# Substitutions in a nanobody against a phage tail assembly chaperone

A methionine stands out from one helix of the target, a phage tail assembly chaperone from Ligilactobacillus acidipiscis, and meets both the framework and CDR3 of the starting nanobody. All structures and binding changes here are computed, not measured.

Target: MKIKVEQFKKTPFEVKASNKNVTAAYELQLNFAKVSQKMEQEDIDPMDIMQLNLDTTNHVIQFVCDILKLNDKQKDILEDMETQETTELATRISMRLMGMSEAEIASANEDKNGEEESPKK

Starting nanobody: QVKLEESGGGSVQTGGSLRLTCAASGRTISGFPMGWFRQAPGKEREFVSGINPKGSITGYADSVKGRFTISRDNAKNTVDLQMNSLKPEDTAIYYCAAVGVEKLGGRPTYLNYWGQGTQVTVSS

Computed backbone of the complex, before any changes:
Amino acid sequence: MKIKVEQFKKTPFEVKASNKNVTAAYELQLNFAKVSQKMEQEDIDPMDIMQLNLDTTNHVIQFVCDILKLNDKQKDILEDMETQETTELATRISMRLMGMSEAEIASANEDKNGEEESPKK
Amino acid sequence: QVKLEESGGGSVQTGGSLRLTCAASGRTISGFPMGWFRQAPGKEREFVSGINPKGSITGYADSVKGRFTISRDNAKNTVDLQMNSLKPEDTAIYYCAAVGVEKLGGRPTYLNYWGQGTQVTVSS
């Protein structure tokens, strides 16, 4: 499949929907589900959730590097990206590997239950 | 879009005190667990302190217990770290972090925010 990430280069990345890459996408989503499950606890242990957040941040970075086979220059660009921007990229790549189209991903992001930027006061 | 900005860093002598503030903009952080991490040169980023959304539960790394106090003010959209009895070993860049989950199309979406960091230097 072709995945366009203009932060790294103008041409699309060629990404194979191999068993390895699809498994990596499901493992990333499982990690996100673990965060979600802990966030539903009434007495969130802040040490536990913050350590999971650091581990998940590192997992996201490694996932993008591995799937896109980034070279050293592209890894430097990734290190300068905002963390949420990298997480959104990893989410999009994982959803593509799990069989969603770019149009389906864009439609899901516009759902009312999703993030909405509120006016400031 | 959420931005986290740390302030209050600087240079102090051993035994001194500093207060770090993490200010959030773009969205209220009242529903987010928050934390402080630090990274010394050549070392991995490590947990320092964390606080739950209500501020009723706090956690500390063993190396800072009894010296550091985390607090939050959800009305001001801030999280503070009071650092007392500072040691040279506390010298690092200190990062504020927030974690959350939001459902987009019924799917949990990981929300992950980190500040740019503020330098703390403790001289002997």
């Amino acid at each position: 499949m072709k995945i366009k990430v203009e932060q790294f280069k103008k041409t699309p990345f060629e990404v194979k929907a191999s068993n390895k890459n699809v498994t990596a996408a499901y493992e990333l989503q499982l990690n996100f589900a673990k965060v979600s499950q802990k966030m539903e606890q009434e007495d969130i242990d802040p040490m536990d959730i913050m350590q999971l957040n650091l581990d998940t941040t590192n997992h996201v970075i490694q996932f993008v590097c591995d799937i896109l086979k980034l070279n050293d220059k592209q890894k430097d660009i990734l290190e300068d990206m905002e963390t949420q921007e990298t997480t959104e990229l990893a989410t999009r790549i994982s959803m593509r590997l799990m069989g969603m189209s770019e149009a389906e991903i864009a439609s899901a992001n516009e759902d009312k239950n999703g993030e909405e930027e509120s006016p400031k006061k | 879009q959420v931005k986290l900005e740390e302030s209050g860093g600087g240079s102090v002598q051993t035994g001194g005190s500093l207060r770090l503030t993490c200010a959030a903009s773009g969205r209220t952080i009242s529903g987010f667990p928050m934390g402080w991490f630090r990274q010394a040169p050549g070392k991995e980023r490590e947990f320092v302190s964390g606080i739950n959304p209500k501020g009723s539960i706090t956690g500390y790394a063993d190396s800072v217990k009894g010296r550091f106090t985390i607090s939050r003010d959800n009305a001001k959209n801030t999280v503070d770290l009071q650092m007392n009895s500072l040691k040279p070993e506390d010298t690092a860049i200190y990062y504020c972090a927030a974690v959350g989950v939001e459902k987009l199309g019924g799917r949990p979406t990981y929300l992950n925010y980190w500040g740019q960091g503020t330098q703390v230097t403790v001289s002997s």

That methionine is target M50. Numbering is sequential along each chain rather than by an antibody scheme. Substitutions are always in the binder, and each trial builds on the running best, initially the starting nanobody.

## Trial 1: V99T

Problem. V99 in CDR3 rests against target I49, M50 and N53. Indicate whether V99T is predicted to raise, lower or preserve binding.

Solution. It lowers predicted binding sharply and is dropped. No reliable pose emerges. Threonine keeps valine's shape, so the likely cost is a hydroxyl placed against nonpolar side chains.

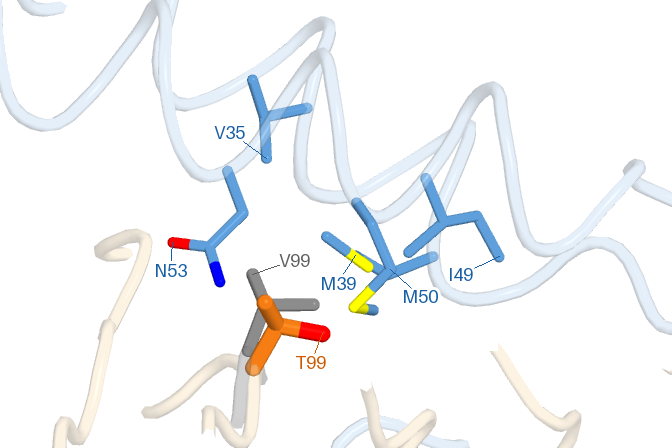
V99T with target I49, M50 and N53, showing the old side chain in gray, the new in orange and the target's residues in blue. Dashes in these pictures mark polar contacts in a single prediction; the description keeps to bonds found in a majority of the models.

## Trial 2: G31D

Problem. G31 in CDR1 grazes target M39. Does G31D hurt predicted binding?

Solution. No, it is essentially unchanged, and glycine stays. Aspartate also only brushes M39, suggesting a peripheral position.

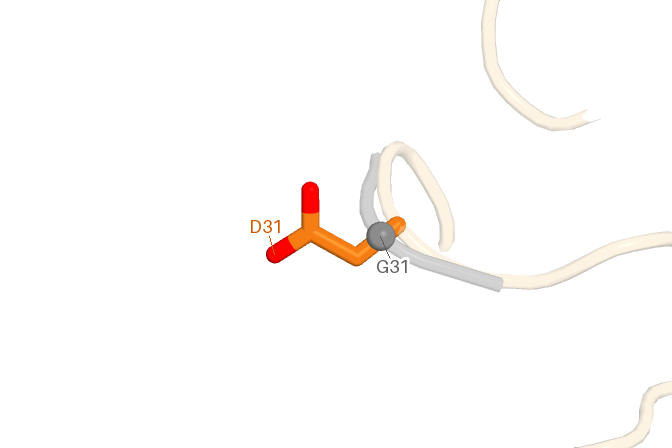
G31D, with no target residue near enough to draw.

## Trial 3: I57M/K103N/L104Y

Problem. I57 in CDR2 lies against target D43 and P46. In CDR3, K103 skims target G114 and L104 meets target N109. Is I57M/K103N/L104Y predicted to be deleterious?

Solution. Yes, severely, and it is discarded. Tyrosine reaches target E88, T91, R92, M95 and I105, but methionine retains only P46, asparagine has no lasting contact, and binder P108 leaves target S36. No single substitution can be blamed.

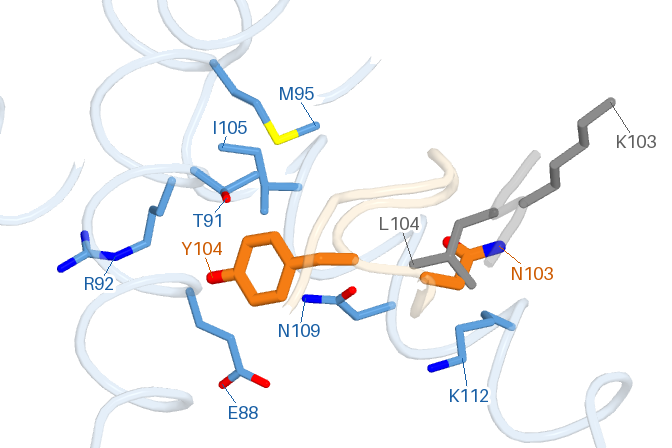
L104Y/K103N, with the old binder overlaid on the new pose, near target E88, T91, R92, M95 and N109.

## Trial 4: I57T

Problem. Binder I57 touches D43 and P46 in and beside a target loop. Is the I57T variant a poorer predicted binder than the running best?

Solution. No, it is a better one and becomes the running best. Threonine keeps the P46 contact and hydrogen-bonds to D43. In this design, its hydroxyl probably suits the acidic loop better than hydrocarbon alone.

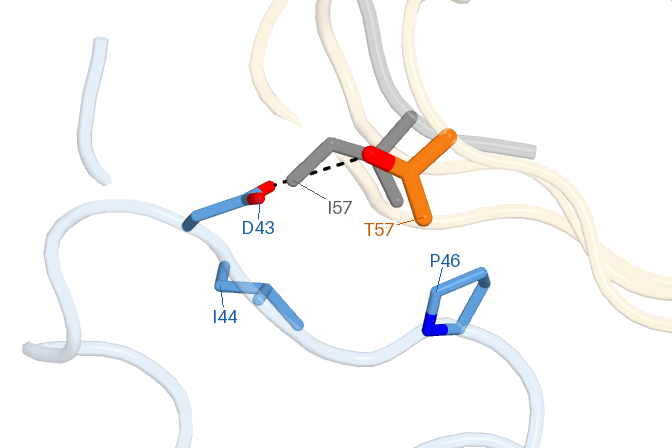
I57T with target D43, I44 and P46.

## Trial 5: F32Y

Problem. Binder F32 in CDR1 leans on target P119. Would F32Y be expected to raise or lower binding?

Solution. Lower it, by a wide margin, so phenylalanine stays. Tyrosine makes no persistent contact, and binder L104 loses target K112. These small changes do not readily explain so large a drop.

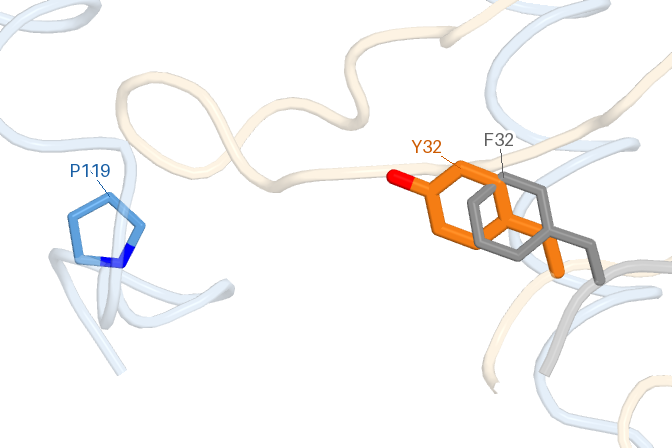
F32Y with target P119.

## Trial 6: N112I

Problem. N112 in CDR3 hydrogen-bonds to target T57 and T87 and, through its backbone, to target Q84. Does N112I compromise predicted recognition?

Solution. Yes, badly, and it is rejected. The complex cannot be placed with confidence. Isoleucine's side chain forms no hydrogen bonds, which probably leaves the target's threonines without a partner.

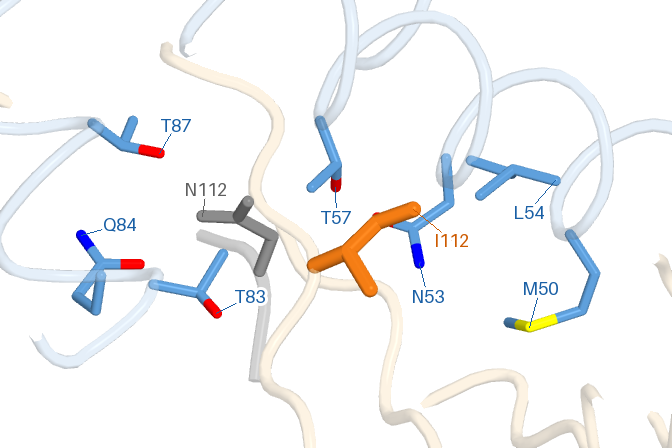
N112I overlaid on the earlier pose, with target N53, T57, Q84 and T87.

## Trial 7: N112Q

Problem. Binder N112 still bonds to target T57, T87 and Q84. Indicate whether N112Q, one methylene longer, should raise, lower or preserve binding.

Solution. It lowers predicted binding greatly, and asparagine stays. The binder adopts another pose, where glutamine has no stable contact. The site apparently requires asparagine's reach as well as its amide.

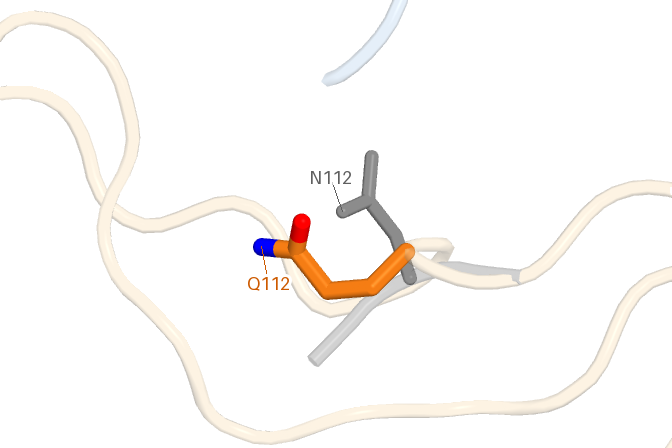
N112Q, with the old binder overlaid on the new pose and no target residue near enough to draw.

## Trial 8: P33T/P53R/P108L

Problem. P33 in CDR1 contacts target M39, I44 and I49; P53 in CDR2, target I44; and P108 in CDR3, target S36. Does P33T/P53R/P108L hurt predicted binding?

Solution. No, it helps, and all three carry forward. Threonine settles against target P46, I49 and M50. Arginine forms a salt bridge with target E40 and bonds to the M39 backbone. Leucine covers target F32 and A33, its backbone bonding to Q29. Binder N52, S56 and T57 also gain hydrogen bonds to target E42, though a few contacts elsewhere disappear. Replacing prolines frees backbone amides and may let the loops fit better, but the credit belongs to the set.

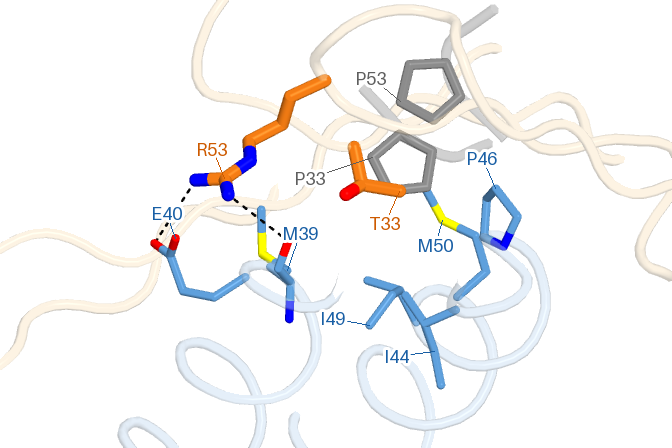
P33T/P53R with target M39, E40, I44, P46, I49 and M50.

## Trial 9: V99W/L111Q/N112P

Problem. In CDR3, V99 contacts target I49, M50 and N53, L111 grazes target Q84, and N112 bonds to target N53, T57 and Q84. Is V99W/L111Q/N112P expected to be deleterious?

Solution. Yes, strongly, and it is dropped. The pose changes: tryptophan lands on target Y26, Q29 and M98, while glutamine and proline hardly reach the target. Tryptophan's bulk and the lost asparagine bonds are both plausible causes.

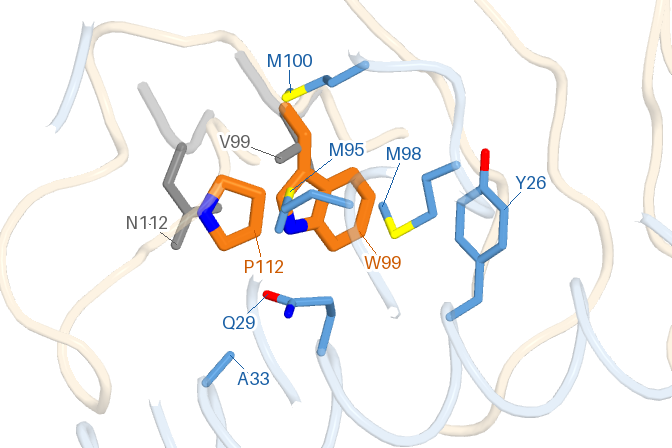
V99W/N112P, with the old binder overlaid on the new pose, near target Y26, Q29, A33 and M98.

## Trial 10: G26K/T57S/L108T

Problem. G26 in CDR1 skims target P119. Binder T57 engages target E42 and P46, and L108 engages target Q29, F32 and A33. Is G26K/T57S/L108T a poorer predicted binder than the running best?

Solution. Yes, and it is set aside. Lysine finds no regular partner, serine bonds to the target I44 backbone instead, and threonine keeps F32 and A33 but loses Q29. Binder V101 leaves target F32 and V35. Despite gains elsewhere, thinner packing on this helix may contribute.

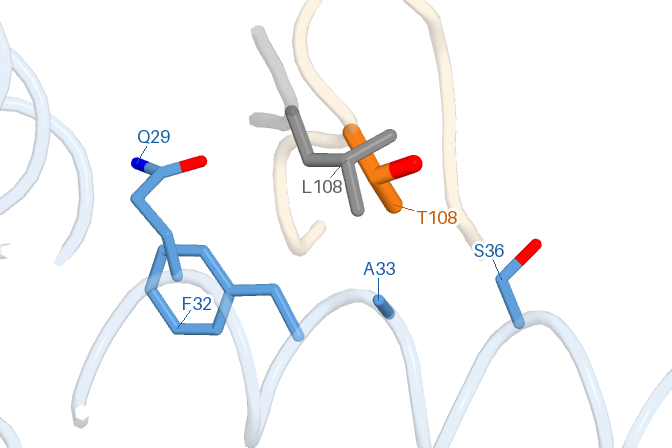
L108T with target Q29, F32, A33 and S36.

## Trial 11: A97Y

Problem. A97, at the base of CDR3, just reaches target M50. Would A97Y be expected to raise or lower binding?

Solution. Lower it considerably, so alanine stays. Tyrosine presses against M50 and hydrogen-bonds to target N53, but binder V99 loses target I49 and N112 loses its bond to target T57. The ring probably crowds neighbors that already fit.

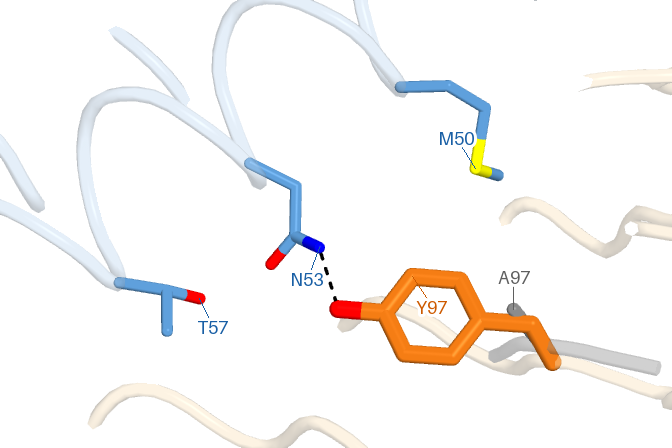
A97Y with target M50, N53 and T57.

## Trial 12: T33V/T57R/L108V

Problem. Binder T33 rests on target P46, I49 and M50; binder T57 on target E42 and P46; and L108 on target Q29, F32 and A33. Does T33V/T57R/L108V compromise predicted recognition?

Solution. Yes, heavily, and it is rejected. V33 adds target M39 and R57 forms a salt bridge with target D45, but the pose shifts and V108 reaches only target S36. Bonds to target E40 and E42 disappear, perhaps outweighing the gains.

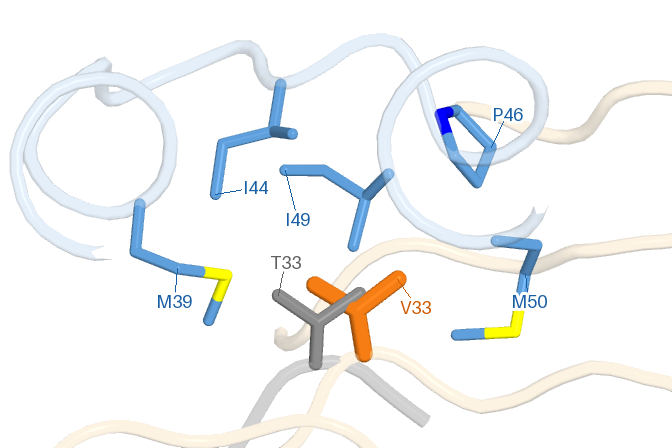
T33V with target M39, P46, I49 and M50.

## Trial 13: L104R/R107F/Y110L

Problem. In CDR3, L104 contacts target M95, A108, N109 and K112, and R107 contacts target M95 and M98. Y110 lies among target F32, V35, T56 and T87, bonding to N53. Indicate whether L104R/R107F/Y110L should raise, lower or preserve binding.

Solution. It raises predicted binding and becomes the running best. Arginine pairs with target E88 and bonds to N109, despite the like charge of K112 nearby. Phenylalanine nestles against target Q29, M95, M98 and M100. Leucine keeps F32, V35 and T56, and its backbone bonds to target Q84. Moving charge toward a glutamate and putting a ring among methionines plausibly helps, though no substitution is tested alone.

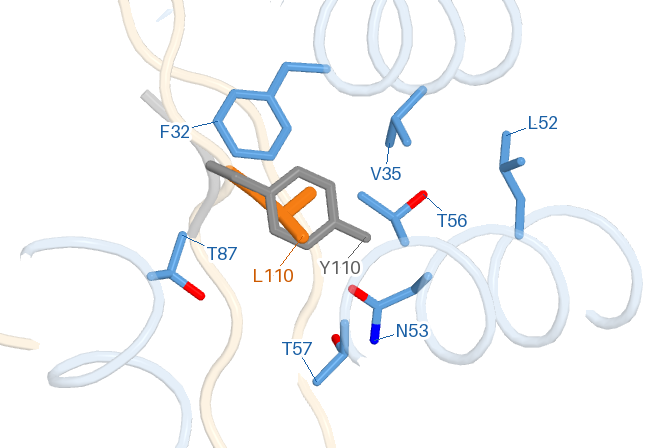
Y110L with target F32, V35, N53, T56 and T87.

## Trial 14: G35P/G59K/L110I

Problem. G35 in CDR1 brushes target M50, and G59 in CDR2 brushes target D45 and P46. Binder L110 engages target F32, V35, T56 and Q84. Does G35P/G59K/L110I hurt predicted binding?

Solution. Yes, greatly, and it is dropped. Proline meets M50 and lysine pairs with D45, but isoleucine loses T56 and Q84, and binder N112 loses its bond to target T57. Those losses, or strain from replacing glycines, could be responsible.

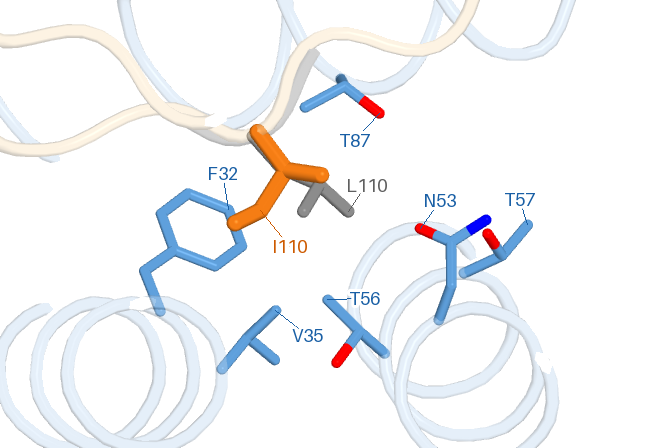
L110I with target F32, V35 and T56.

## Trial 15: M34L/G50Y/L110F

Problem. M34 in CDR1 grazes target M50, and G50 in CDR2 grazes target P46. Binder L110 contacts target F32, V35, T56 and Q84. Is M34L/G50Y/L110F predicted to be deleterious?

Solution. Yes, highly, and it is discarded. L34 has no sustained contact. Tyrosine covers target P46, I49 and M50, while phenylalanine adds target N53 and T87 but loses the Q84 bond. Binder N52 and R53 lose bonds to the target backbone, suggesting that added bulk displaces CDR2.

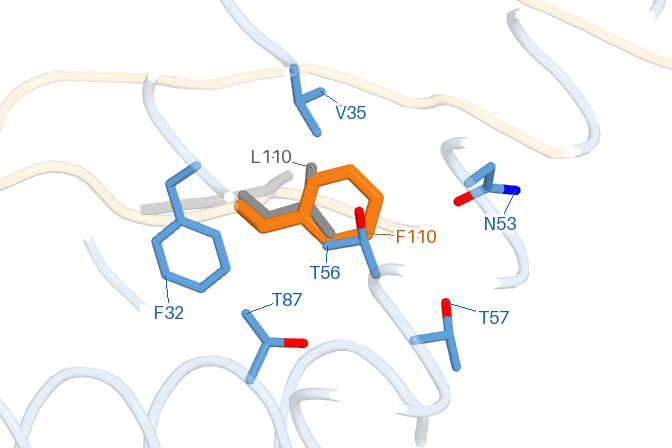
L110F with target F32, V35, N53, T56 and T87.

## Trial 16: K54P/S56Y/T57I

Problem. In CDR2, K54 skims target E42, while S56 and T57 hydrogen-bond to it. Is K54P/S56Y/T57I a poorer predicted binder than the running best?

Solution. No, it is about equivalent, and the running best stands. Proline makes no steady contact, tyrosine only brushes E42, and isoleucine rests on target D43 and P46. Binder N52 also loses its bond to E42, so these bonds appear dispensable in this combination.

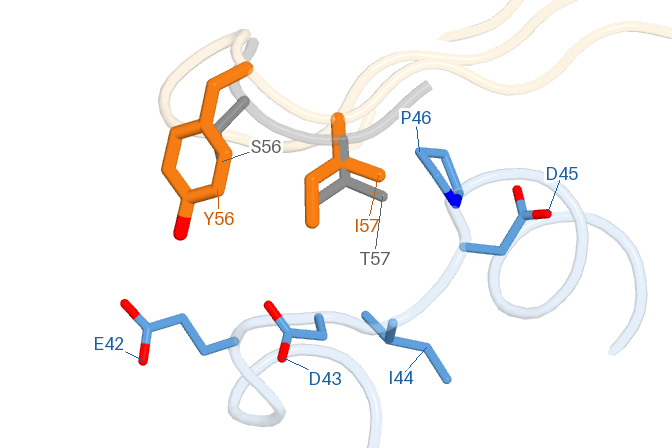
T57I/S56Y with target E42, D43 and P46.

## The resulting design

The overall best, from trial 13, carries P33T/P53R/I57T/L104R/P108L/R107F/Y110L. It has a confidently modelled interface and is predicted to bind far better than the start.

Final nanobody: QVKLEESGGGSVQTGGSLRLTCAASGRTISGFTMGWFRQAPGKEREFVSGINRKGSTTGYADSVKGRFTISRDNAKNTVDLQMNSLKPEDTAIYYCAAVGVEKRGGFLTLLNYWGQGTQVTVSS

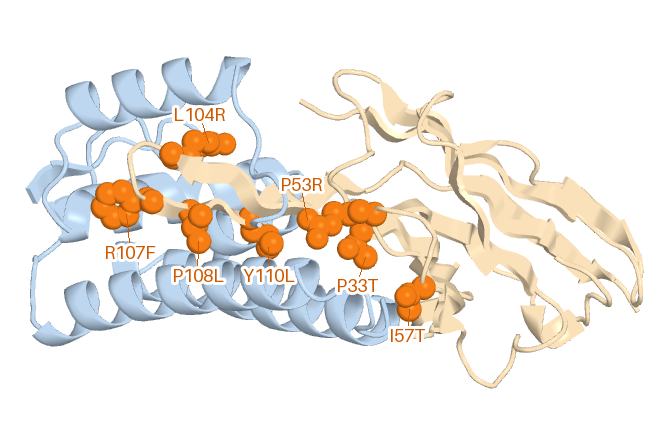
The final complex, with the target pale blue, the binder pale orange and side chains differing from the start as orange spheres.

## What the predictions favor

The clearest preferences are for valine at binder position 99, beside target M50 and N53, and asparagine at 112, bonding to target N53, T57 and Q84. Even close substitutes fare poorly. Binder F37, F47 and W114, never varied, cover target M47, M50 and L54.

With support only from combined substitutions, the predictions favor leucines at 108 and 110 around target F32, phenylalanine at 107 among target M95, M98 and M100, and arginine at 104 facing target E88. Threonine at 33 and arginine at 53 likewise suit the target surface from M39 to I49. Threonine at 57 helps beside the acidic loop, although a later combination does as well without it.

The predictions argue against tyrosine at binder positions 32 and 97 and, less certainly, against enlarging the glycines at 35, 50 and 59. Extra packing or a new salt bridge repeatedly fails to pay when established contacts are lost with it.